# Nanobody variants against a MoaD/ThiS family protein

The target is a MoaD/ThiS family protein from the TACK group of archaea, a family known for small, ubiquitin-like sulfur carriers. The site is a largely hydrophobic patch of strands, bordered by loops and a helix.

Target sequence: MKKVIIRFVSVFAEKLGNERIVELDDNATLNDLIKLISRELEDVKTKGLIYVNYRFPEEGQFLNDGDVVLIMPLYAGG

Starting nanobody (VHH): EVQLVESGGGLVQPGGSLRLSCAASGFRISNYYMGWFRQAPGQEREFVAAIQYPLDWTDYSDSAEGRFTISRDNAKNTVYLQMNSLKPEDTGVYFCARVDLGPDLGLRIVWGQGTQVTVSS

The two are predicted to dock like this:
Amino acid sequence: MKKVIIRFVSVFAEKLGNERIVELDDNATLNDLIKLISRELEDVKTKGLIYVNYRFPEEGQFLNDGDVVLIMPLYAGG
Amino acid sequence: EVQLVESGGGLVQPGGSLRLSCAASGFRISNYYMGWFRQAPGQEREFVAAIQYPLDWTDYSDSAEGRFTISRDNAKNTVYLQMNSLKPEDTGVYFCARVDLGPDLGLRIVWGQGTQVTVSS
């Protein structure tokens, strides 16, 4: 049993709240987490950039107890 | 030194196709979100497409959805944009982008020099 913190930014925070704690199986991956919240993510009109502990995720990224998953929109800077 | 070099632009008729390439050096594209933006004369630079590793999930602007496909080849350290069914409004300079997460948790974009796409009969 692992607890992961999801932090939502900007339009995601407006729709889903600033953060959420999620309990996951010991072998859960980032993909499993995203799948779990996929219906709520569909309510936001843009796709999110996803970081784990403020780093770009690895292929097949496993999640550990206390990991922070950041979800934020892509904005074009100009 | 970090560099992004776009190529594959050109003059094409409406309905035509082009494939843009973005050769990256100084970093591995598999460690970043990569994307394409474009800028028409007198307009601000606008989002076209992005691709995320490791899941190869893609995101497209409304104007690109259904016509453009972003892809990548990690072995060649290159990102592609296949553009089909081109329209005059697609005309502009297309920029490859590396999306960084800055220390204040704001996004920072590293730009290439761009490649010109002109859609005209």

The target's strands contribute Leu49, Ile50, Tyr51, Leu70 and Met72, and its helix contributes Leu30, Asn31 and Ile34. The loops mix hydrophobic residues, including Tyr54, Phe56 and Leu74, with charged ones such as Lys47 and Glu59. Numbering is sequential along each chain and follows no antibody scheme.

All structures and outcomes here are computed, and none is measured. Each step makes one replacement in the template, meaning the best design so far, and is judged against it.

## Step 1: p.Leu101Phe

Phenylalanine in place of Leu101 in CDR3 is predicted to weaken binding greatly. The leucine nestles among target Tyr51, Tyr54, Leu70 and Met72, whereas the variant cannot be placed reliably on the target. A rigid ring may be too bulky for this hollow, despite being hydrophobic.

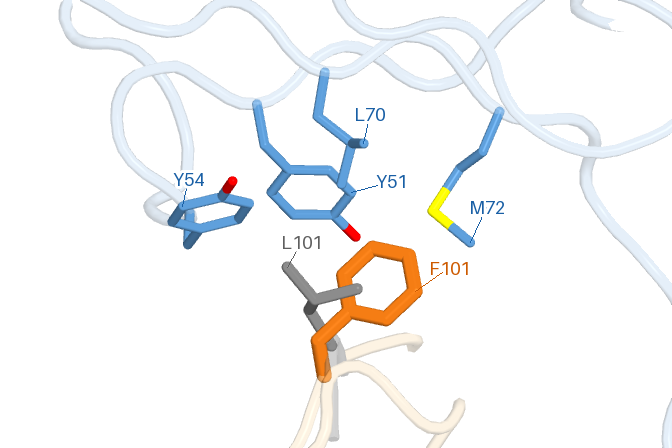
The p.Leu101Phe variant is laid onto the template's pose, with the old side chain gray, the new one orange, and target Tyr51, Tyr54, Leu70 and Met72 blue. Each close-up shows one of several predicted models, with close polar atoms joined by dashes; the text follows the consensus of the predictions, so the two can differ.

## Step 2: p.Ile109Phe

Replacing CDR3 Ile109 with phenylalanine gives a better predicted binder, which becomes the template. Isoleucine makes no consistent contact with the target, while the ring rests against target Leu74. Its longer reach probably extends the hydrophobic cover that binder Phe37, Phe47, Val99 and Leu107 already give this residue.

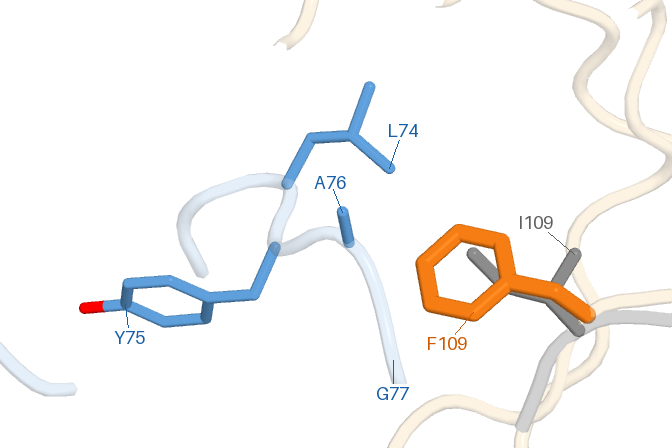
The p.Ile109Phe replacement is shown beside target Leu74, Tyr75, Ala76 and Gly77.

## Step 3: p.Tyr32Met

With methionine instead of Tyr32 in CDR1, the nanobody is a poorer predicted binder. The tyrosine only grazes target Phe56, yet the variant's binding geometry is uncertain. So faint a contact hardly explains the loss, and the ring may instead help to shape the binder's own loops.

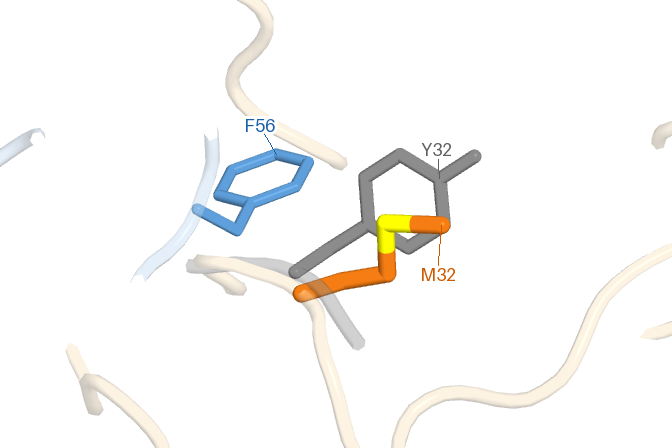
The p.Tyr32Met replacement appears with target Phe56.

## Step 4: p.Tyr33Trp

Enlarging CDR1 Tyr33 to tryptophan is predicted to weaken binding. Tyrosine lies against target Leu49, Ile50, Tyr51 and Phe56 and hydrogen-bonds to the Ile50 backbone. Tryptophan keeps the other neighbours but loses both interactions with Ile50, suggesting that extra aromatic surface cannot substitute for a well-placed hydroxyl.

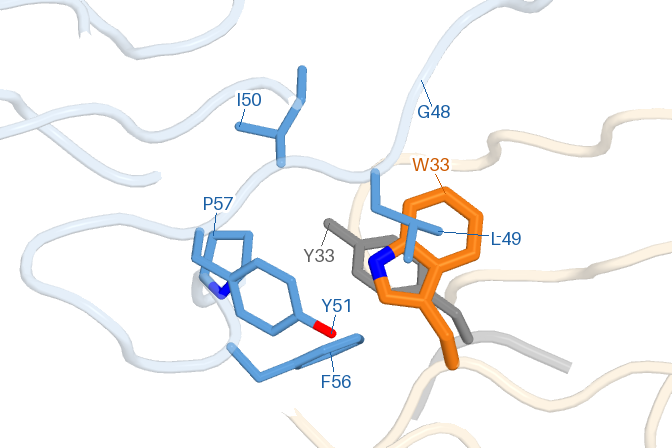
Target Leu49, Ile50, Tyr51 and Phe56 are drawn around p.Tyr33Trp.

## Step 5: p.Leu55Thr

Threonine for Leu55 in CDR2 leaves predicted binding about the same, so the template keeps leucine. Packing against target Leu30 gives way to a glancing contact with Asn31. In this template, the contact with the helix appears to contribute little.

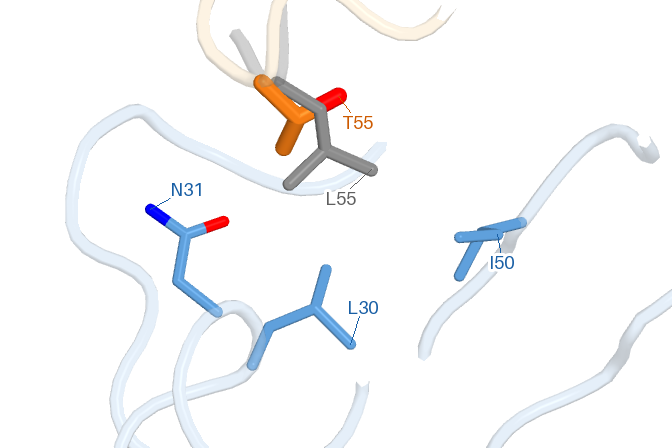
This view shows p.Leu55Thr with target Leu30, Asn31 and Ile50.

## Step 6: p.Leu101Gly

Reducing binder Leu101 to glycine yields a poorer predicted binder. The side chain that meets target Tyr51, Tyr54 and Met72 is gone, and no dependable bound arrangement emerges. Glycine presumably leaves the hollow empty and may also loosen CDR3.

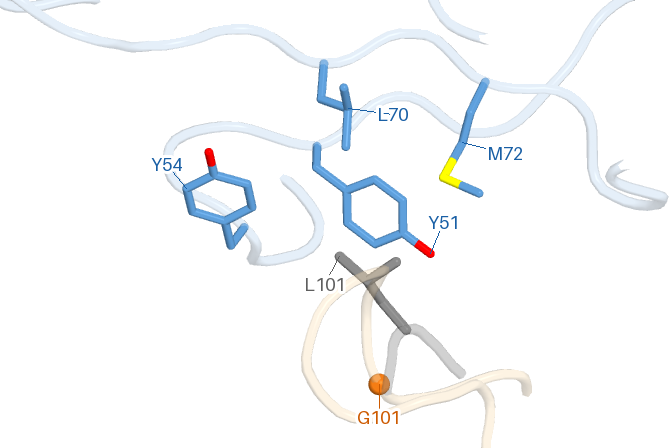
The p.Leu101Gly replacement is drawn among target Tyr51, Tyr54, Leu70 and Met72.

## Step 7: p.Leu107Tyr

Exchanging CDR3 Leu107 for tyrosine is predicted to weaken binding. Tyrosine retains leucine's contacts with target Leu49, Met72 and Leu74, adds Pro73 and Tyr75, and hydrogen-bonds to the backbone of Pro73 and Leu74. These gains do not explain the result, although crowding or the cost of stripping water from the hydroxyl could outweigh them.

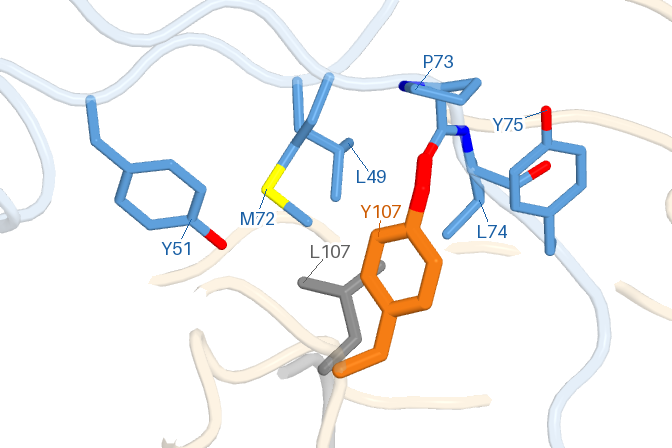
Target Leu49, Met72, Pro73, Leu74 and Tyr75 are shown with p.Leu107Tyr.

## Step 8: p.Trp57Leu

Predicted binding is essentially unchanged when CDR2 Trp57 becomes leucine, and tryptophan stays. Its ring touches target Ile34, Lys47 and Ile50, while leucine finds no lasting partner. Binder Asp59 also loses its hydrogen bond to the Lys47 backbone. These interactions seem dispensable in this template.

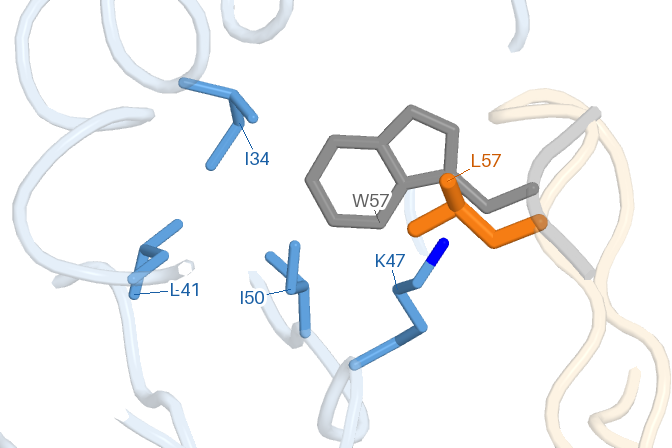
The p.Trp57Leu replacement appears with target Ile34, Leu41, Lys47 and Ile50.

## Step 9: p.Phe109Tyr

Converting binder Phe109 to tyrosine makes little difference to predicted binding and is not carried forward. Either ring meets target Leu74, and tyrosine also reaches Gly78 and hydrogen-bonds to the Tyr75 backbone. A bond to the target's probably mobile tail may be worth no more than one to water.

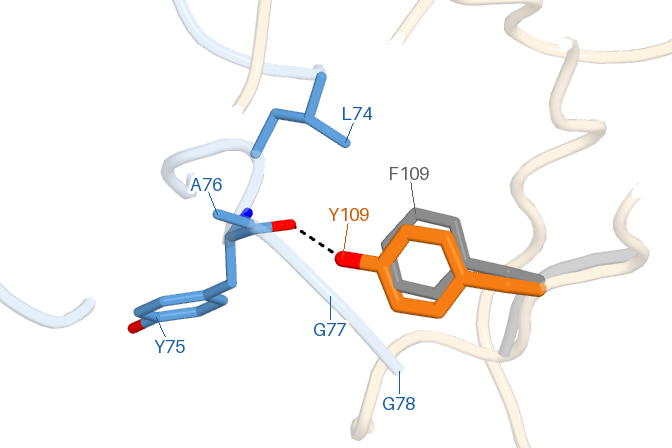
This view shows p.Phe109Tyr beside the target's tail, from Leu74 to Gly78.

## Step 10: p.Leu101Met

Methionine at binder position 101 makes a much poorer predicted binder. Leucine sits against target Tyr51, Tyr54 and Met72, but the variant has no trustworthy placement. Since methionine is similar in size and also hydrophobic, leucine's branched shape seems to matter.

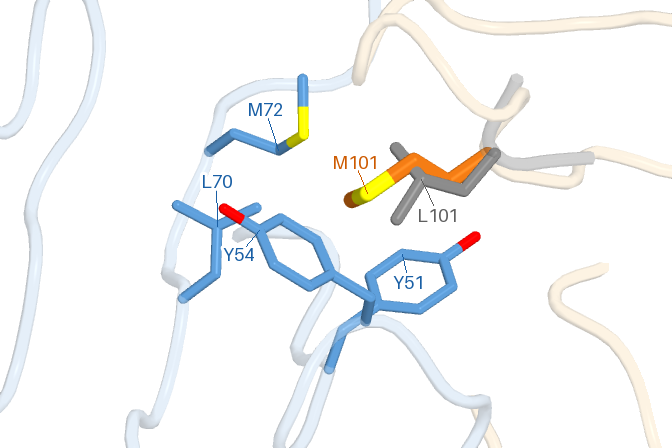
Target Tyr51, Tyr54, Leu70 and Met72 are drawn around p.Leu101Met.

## Step 11: p.Trp57Tyr

A tyrosine replacing binder Trp57 is predicted to bind about as well, and the template is unchanged. Of the target partners Ile34, Lys47 and Ile50, only Lys47 remains, while binder Phe47 gains a contact with target Tyr75. As with leucine here, a smaller side chain is tolerated.

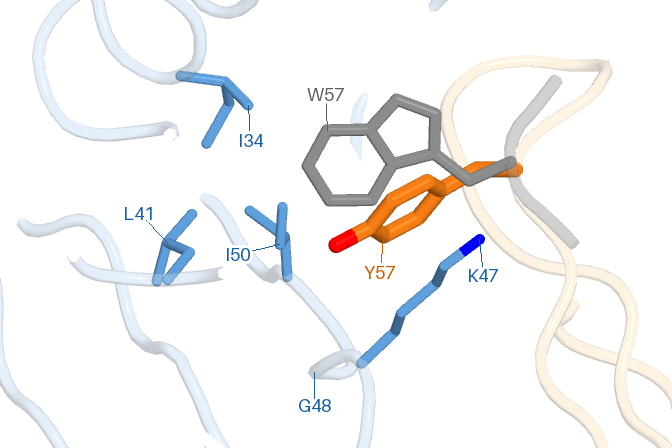
The p.Trp57Tyr replacement is shown with target Ile34, Lys47, Gly48 and Ile50.

## Step 12: p.Leu101Trp

Putting tryptophan in place of binder Leu101 is predicted to weaken binding sharply. Leucine's fit against target Tyr51, Tyr54 and Met72 gives way to a complex too uncertain to interpret. The likely problem, as with phenylalanine, is a large flat ring in a space suited to a compact side chain.

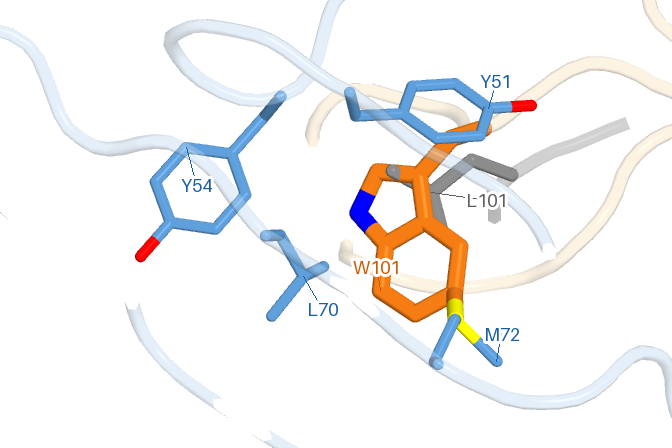
This view shows p.Leu101Trp among target Tyr51, Tyr54, Leu70 and Met72.

## Step 13: p.Leu105Met

Changing CDR3 Leu105 to methionine is roughly neutral for predicted binding, so leucine remains. Both side chains lean on target Tyr54. Unlike position 101, where the same exchange is costly, this position may need only some hydrophobic surface against the ring.

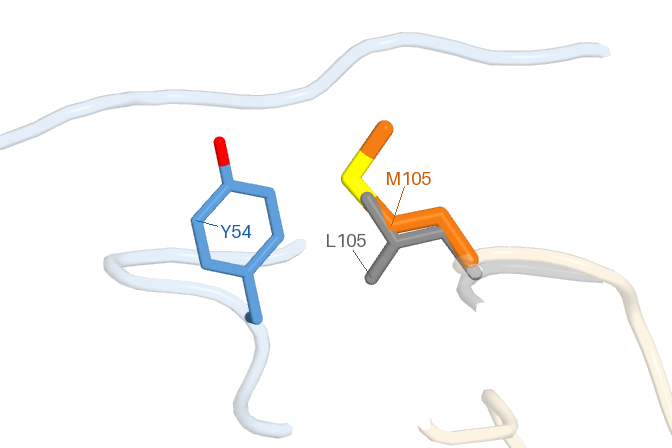
Target Tyr54 is drawn beside p.Leu105Met.

## Step 14: p.Leu101Arg

The variant with arginine for binder Leu101 is a far poorer predicted binder. It settles into no reliable orientation, whereas leucine engages target Tyr51, Tyr54 and Met72. Arginine is probably too long, and these neighbours offer no opposite charge to offset its burial.

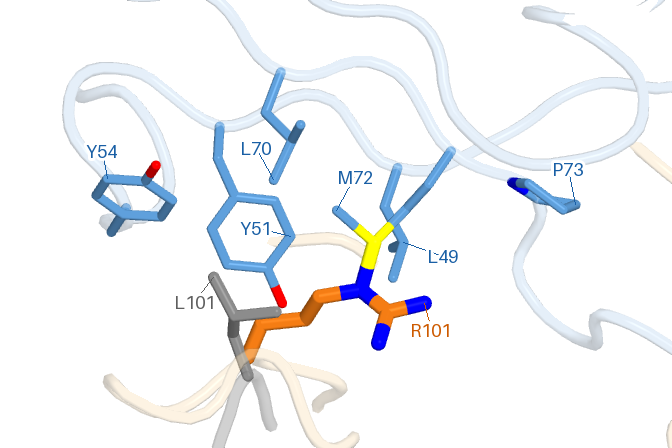
The p.Leu101Arg replacement appears with target Leu49, Tyr51, Tyr54, Leu70, Met72 and Pro73.

## Step 15: p.Tyr53Asp

Aspartate in place of CDR2 Tyr53 is predicted to strengthen binding and joins Phe109 in the template. Tyrosine's hydrogen bond to target Glu59 disappears, and aspartate has no persistent target contact. Elsewhere, binder Gln52 now meets target Phe56, and binder Trp57 meets target Leu49. The benefit may therefore be indirect, with loss of the ring letting CDR2 settle differently.

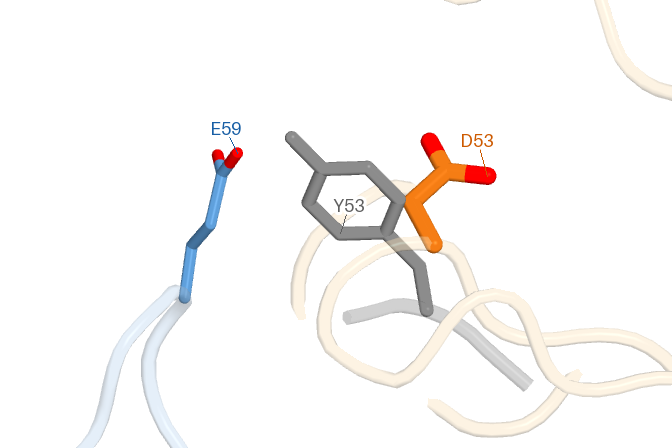
The p.Tyr53Asp replacement is shown with target Glu59.

## Step 16: p.Gln52Ala

Shortening CDR2 Gln52 to alanine produces a much better predicted binder, which becomes the template. Both residues contact target Phe56, while binder Leu55 trades target Ile50 for Asn31. A methyl group plausibly fits against the Phe56 ring without the bulk or buried polarity of an amide.

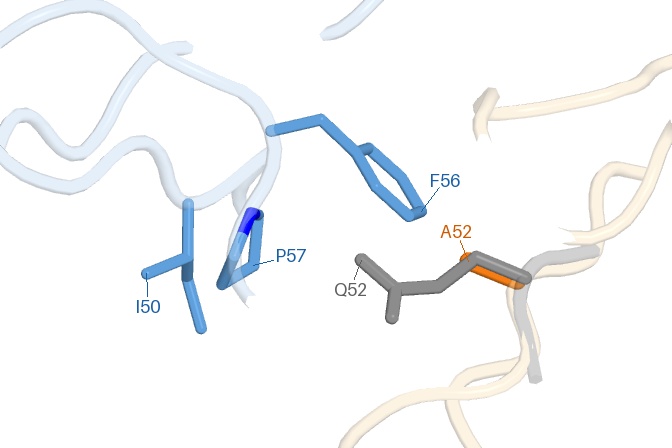
Target Ile50, Phe56 and Pro57 are drawn with p.Gln52Ala.

## Step 17: p.Trp57Asp

Replacing binder Trp57 with aspartate is predicted to weaken binding severely. In this template, tryptophan lies along target Lys47, Gly48 and Leu49 and hydrogen-bonds to the Gly48 backbone. Aspartate keeps only Lys47, forming a salt bridge. Binder Leu55 loses target Leu30 and Asn31, and binder Asp59 loses its bond to the Lys47 backbone, although binder Phe109 gains target Tyr75.

The salt bridge apparently cannot repay this wider loosening of CDR2. Leucine and tyrosine are tolerated in an earlier template, so either the charge or a greater reliance on the repositioned tryptophan could be responsible.

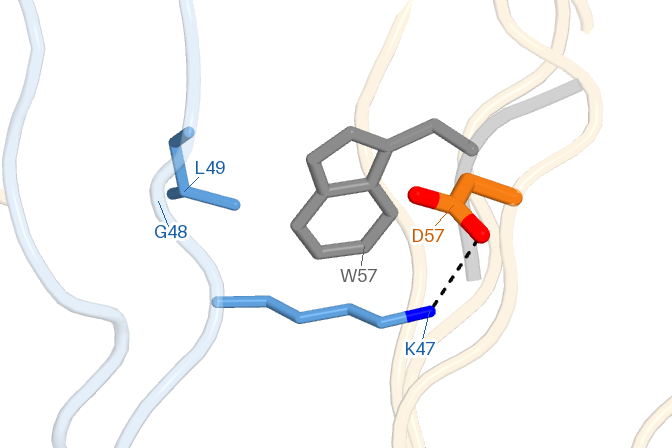
This view shows p.Trp57Asp with target Lys47, Gly48 and Leu49.

## Step 18: p.Tyr33Pro

With proline for binder Tyr33, the design is a far poorer predicted binder. Proline still touches target Leu49 and Phe56 but gives up Tyr51 and Ile50, including the backbone hydrogen bond. Binder Leu55 and Phe109 also part from target Leu30 and Leu74, respectively. Proline may distort the binder's backbone as well as removing a central anchor.

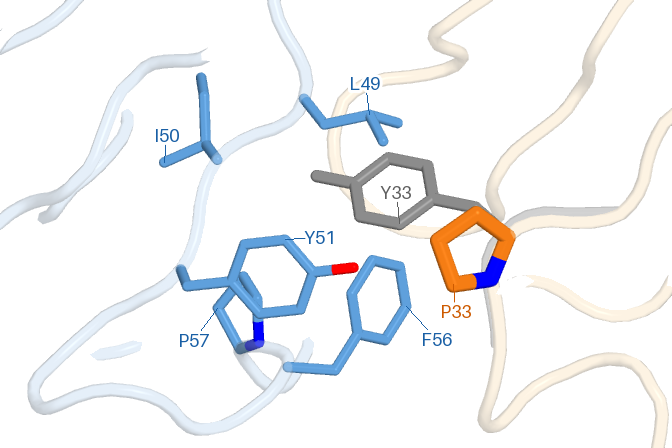
The p.Tyr33Pro replacement is drawn among target Leu49, Ile50, Tyr51, Phe56 and Pro57.

## Final design: p.Gln52Ala/p.Tyr53Asp/p.Ile109Phe

The best design is the template from step 16, a much better predicted binder than the starting nanobody, with a confidently modelled interface.

Final sequence: EVQLVESGGGLVQPGGSLRLSCAASGFRISNYYMGWFRQAPGQEREFVAAIADPLDWTDYSDSAEGRFTISRDNAKNTVYLQMNSLKPEDTGVYFCARVDLGPDLGLRFVWGQGTQVTVSS

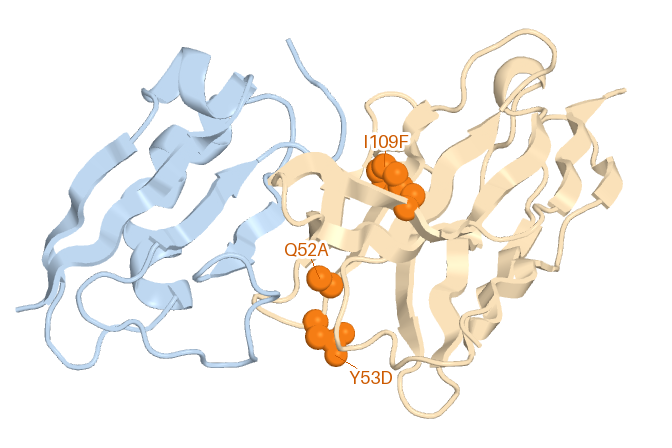
The whole complex shows the target in pale blue and the binder in pale orange, with the p.Gln52Ala/p.Tyr53Asp/p.Ile109Phe side chains as orange spheres.

## What this target wants from a binder

The predictions favor a closely fitted hydrophobic centre. Binder Tyr33 supplies a ring against the target's strand and Phe56, plus a hydrogen bond to the Ile50 backbone. Binder Leu101 fits among target Tyr51, Tyr54, Leu70 and Met72 and outperforms every alternative tried. Around target Leu74, the preference is for leucine at binder position 107 and phenylalanine or tyrosine at 109. Position 105 accepts leucine or methionine.

In CDR2, the predictions favor a small alanine at 52 against target Phe56, aspartate over tyrosine at 53, and a sizeable uncharged residue at 57, where tryptophan runs alongside target Lys47 to Leu49.

They argue against altering the size, shape or charge of binder Leu101, against methionine at 32, tryptophan or proline at 33, and aspartate at 57. An added polar contact is not enough reason to keep a replacement: the new hydrogen bonds at 107 and 109 and the salt bridge at 57 all come without a gain in predicted binding.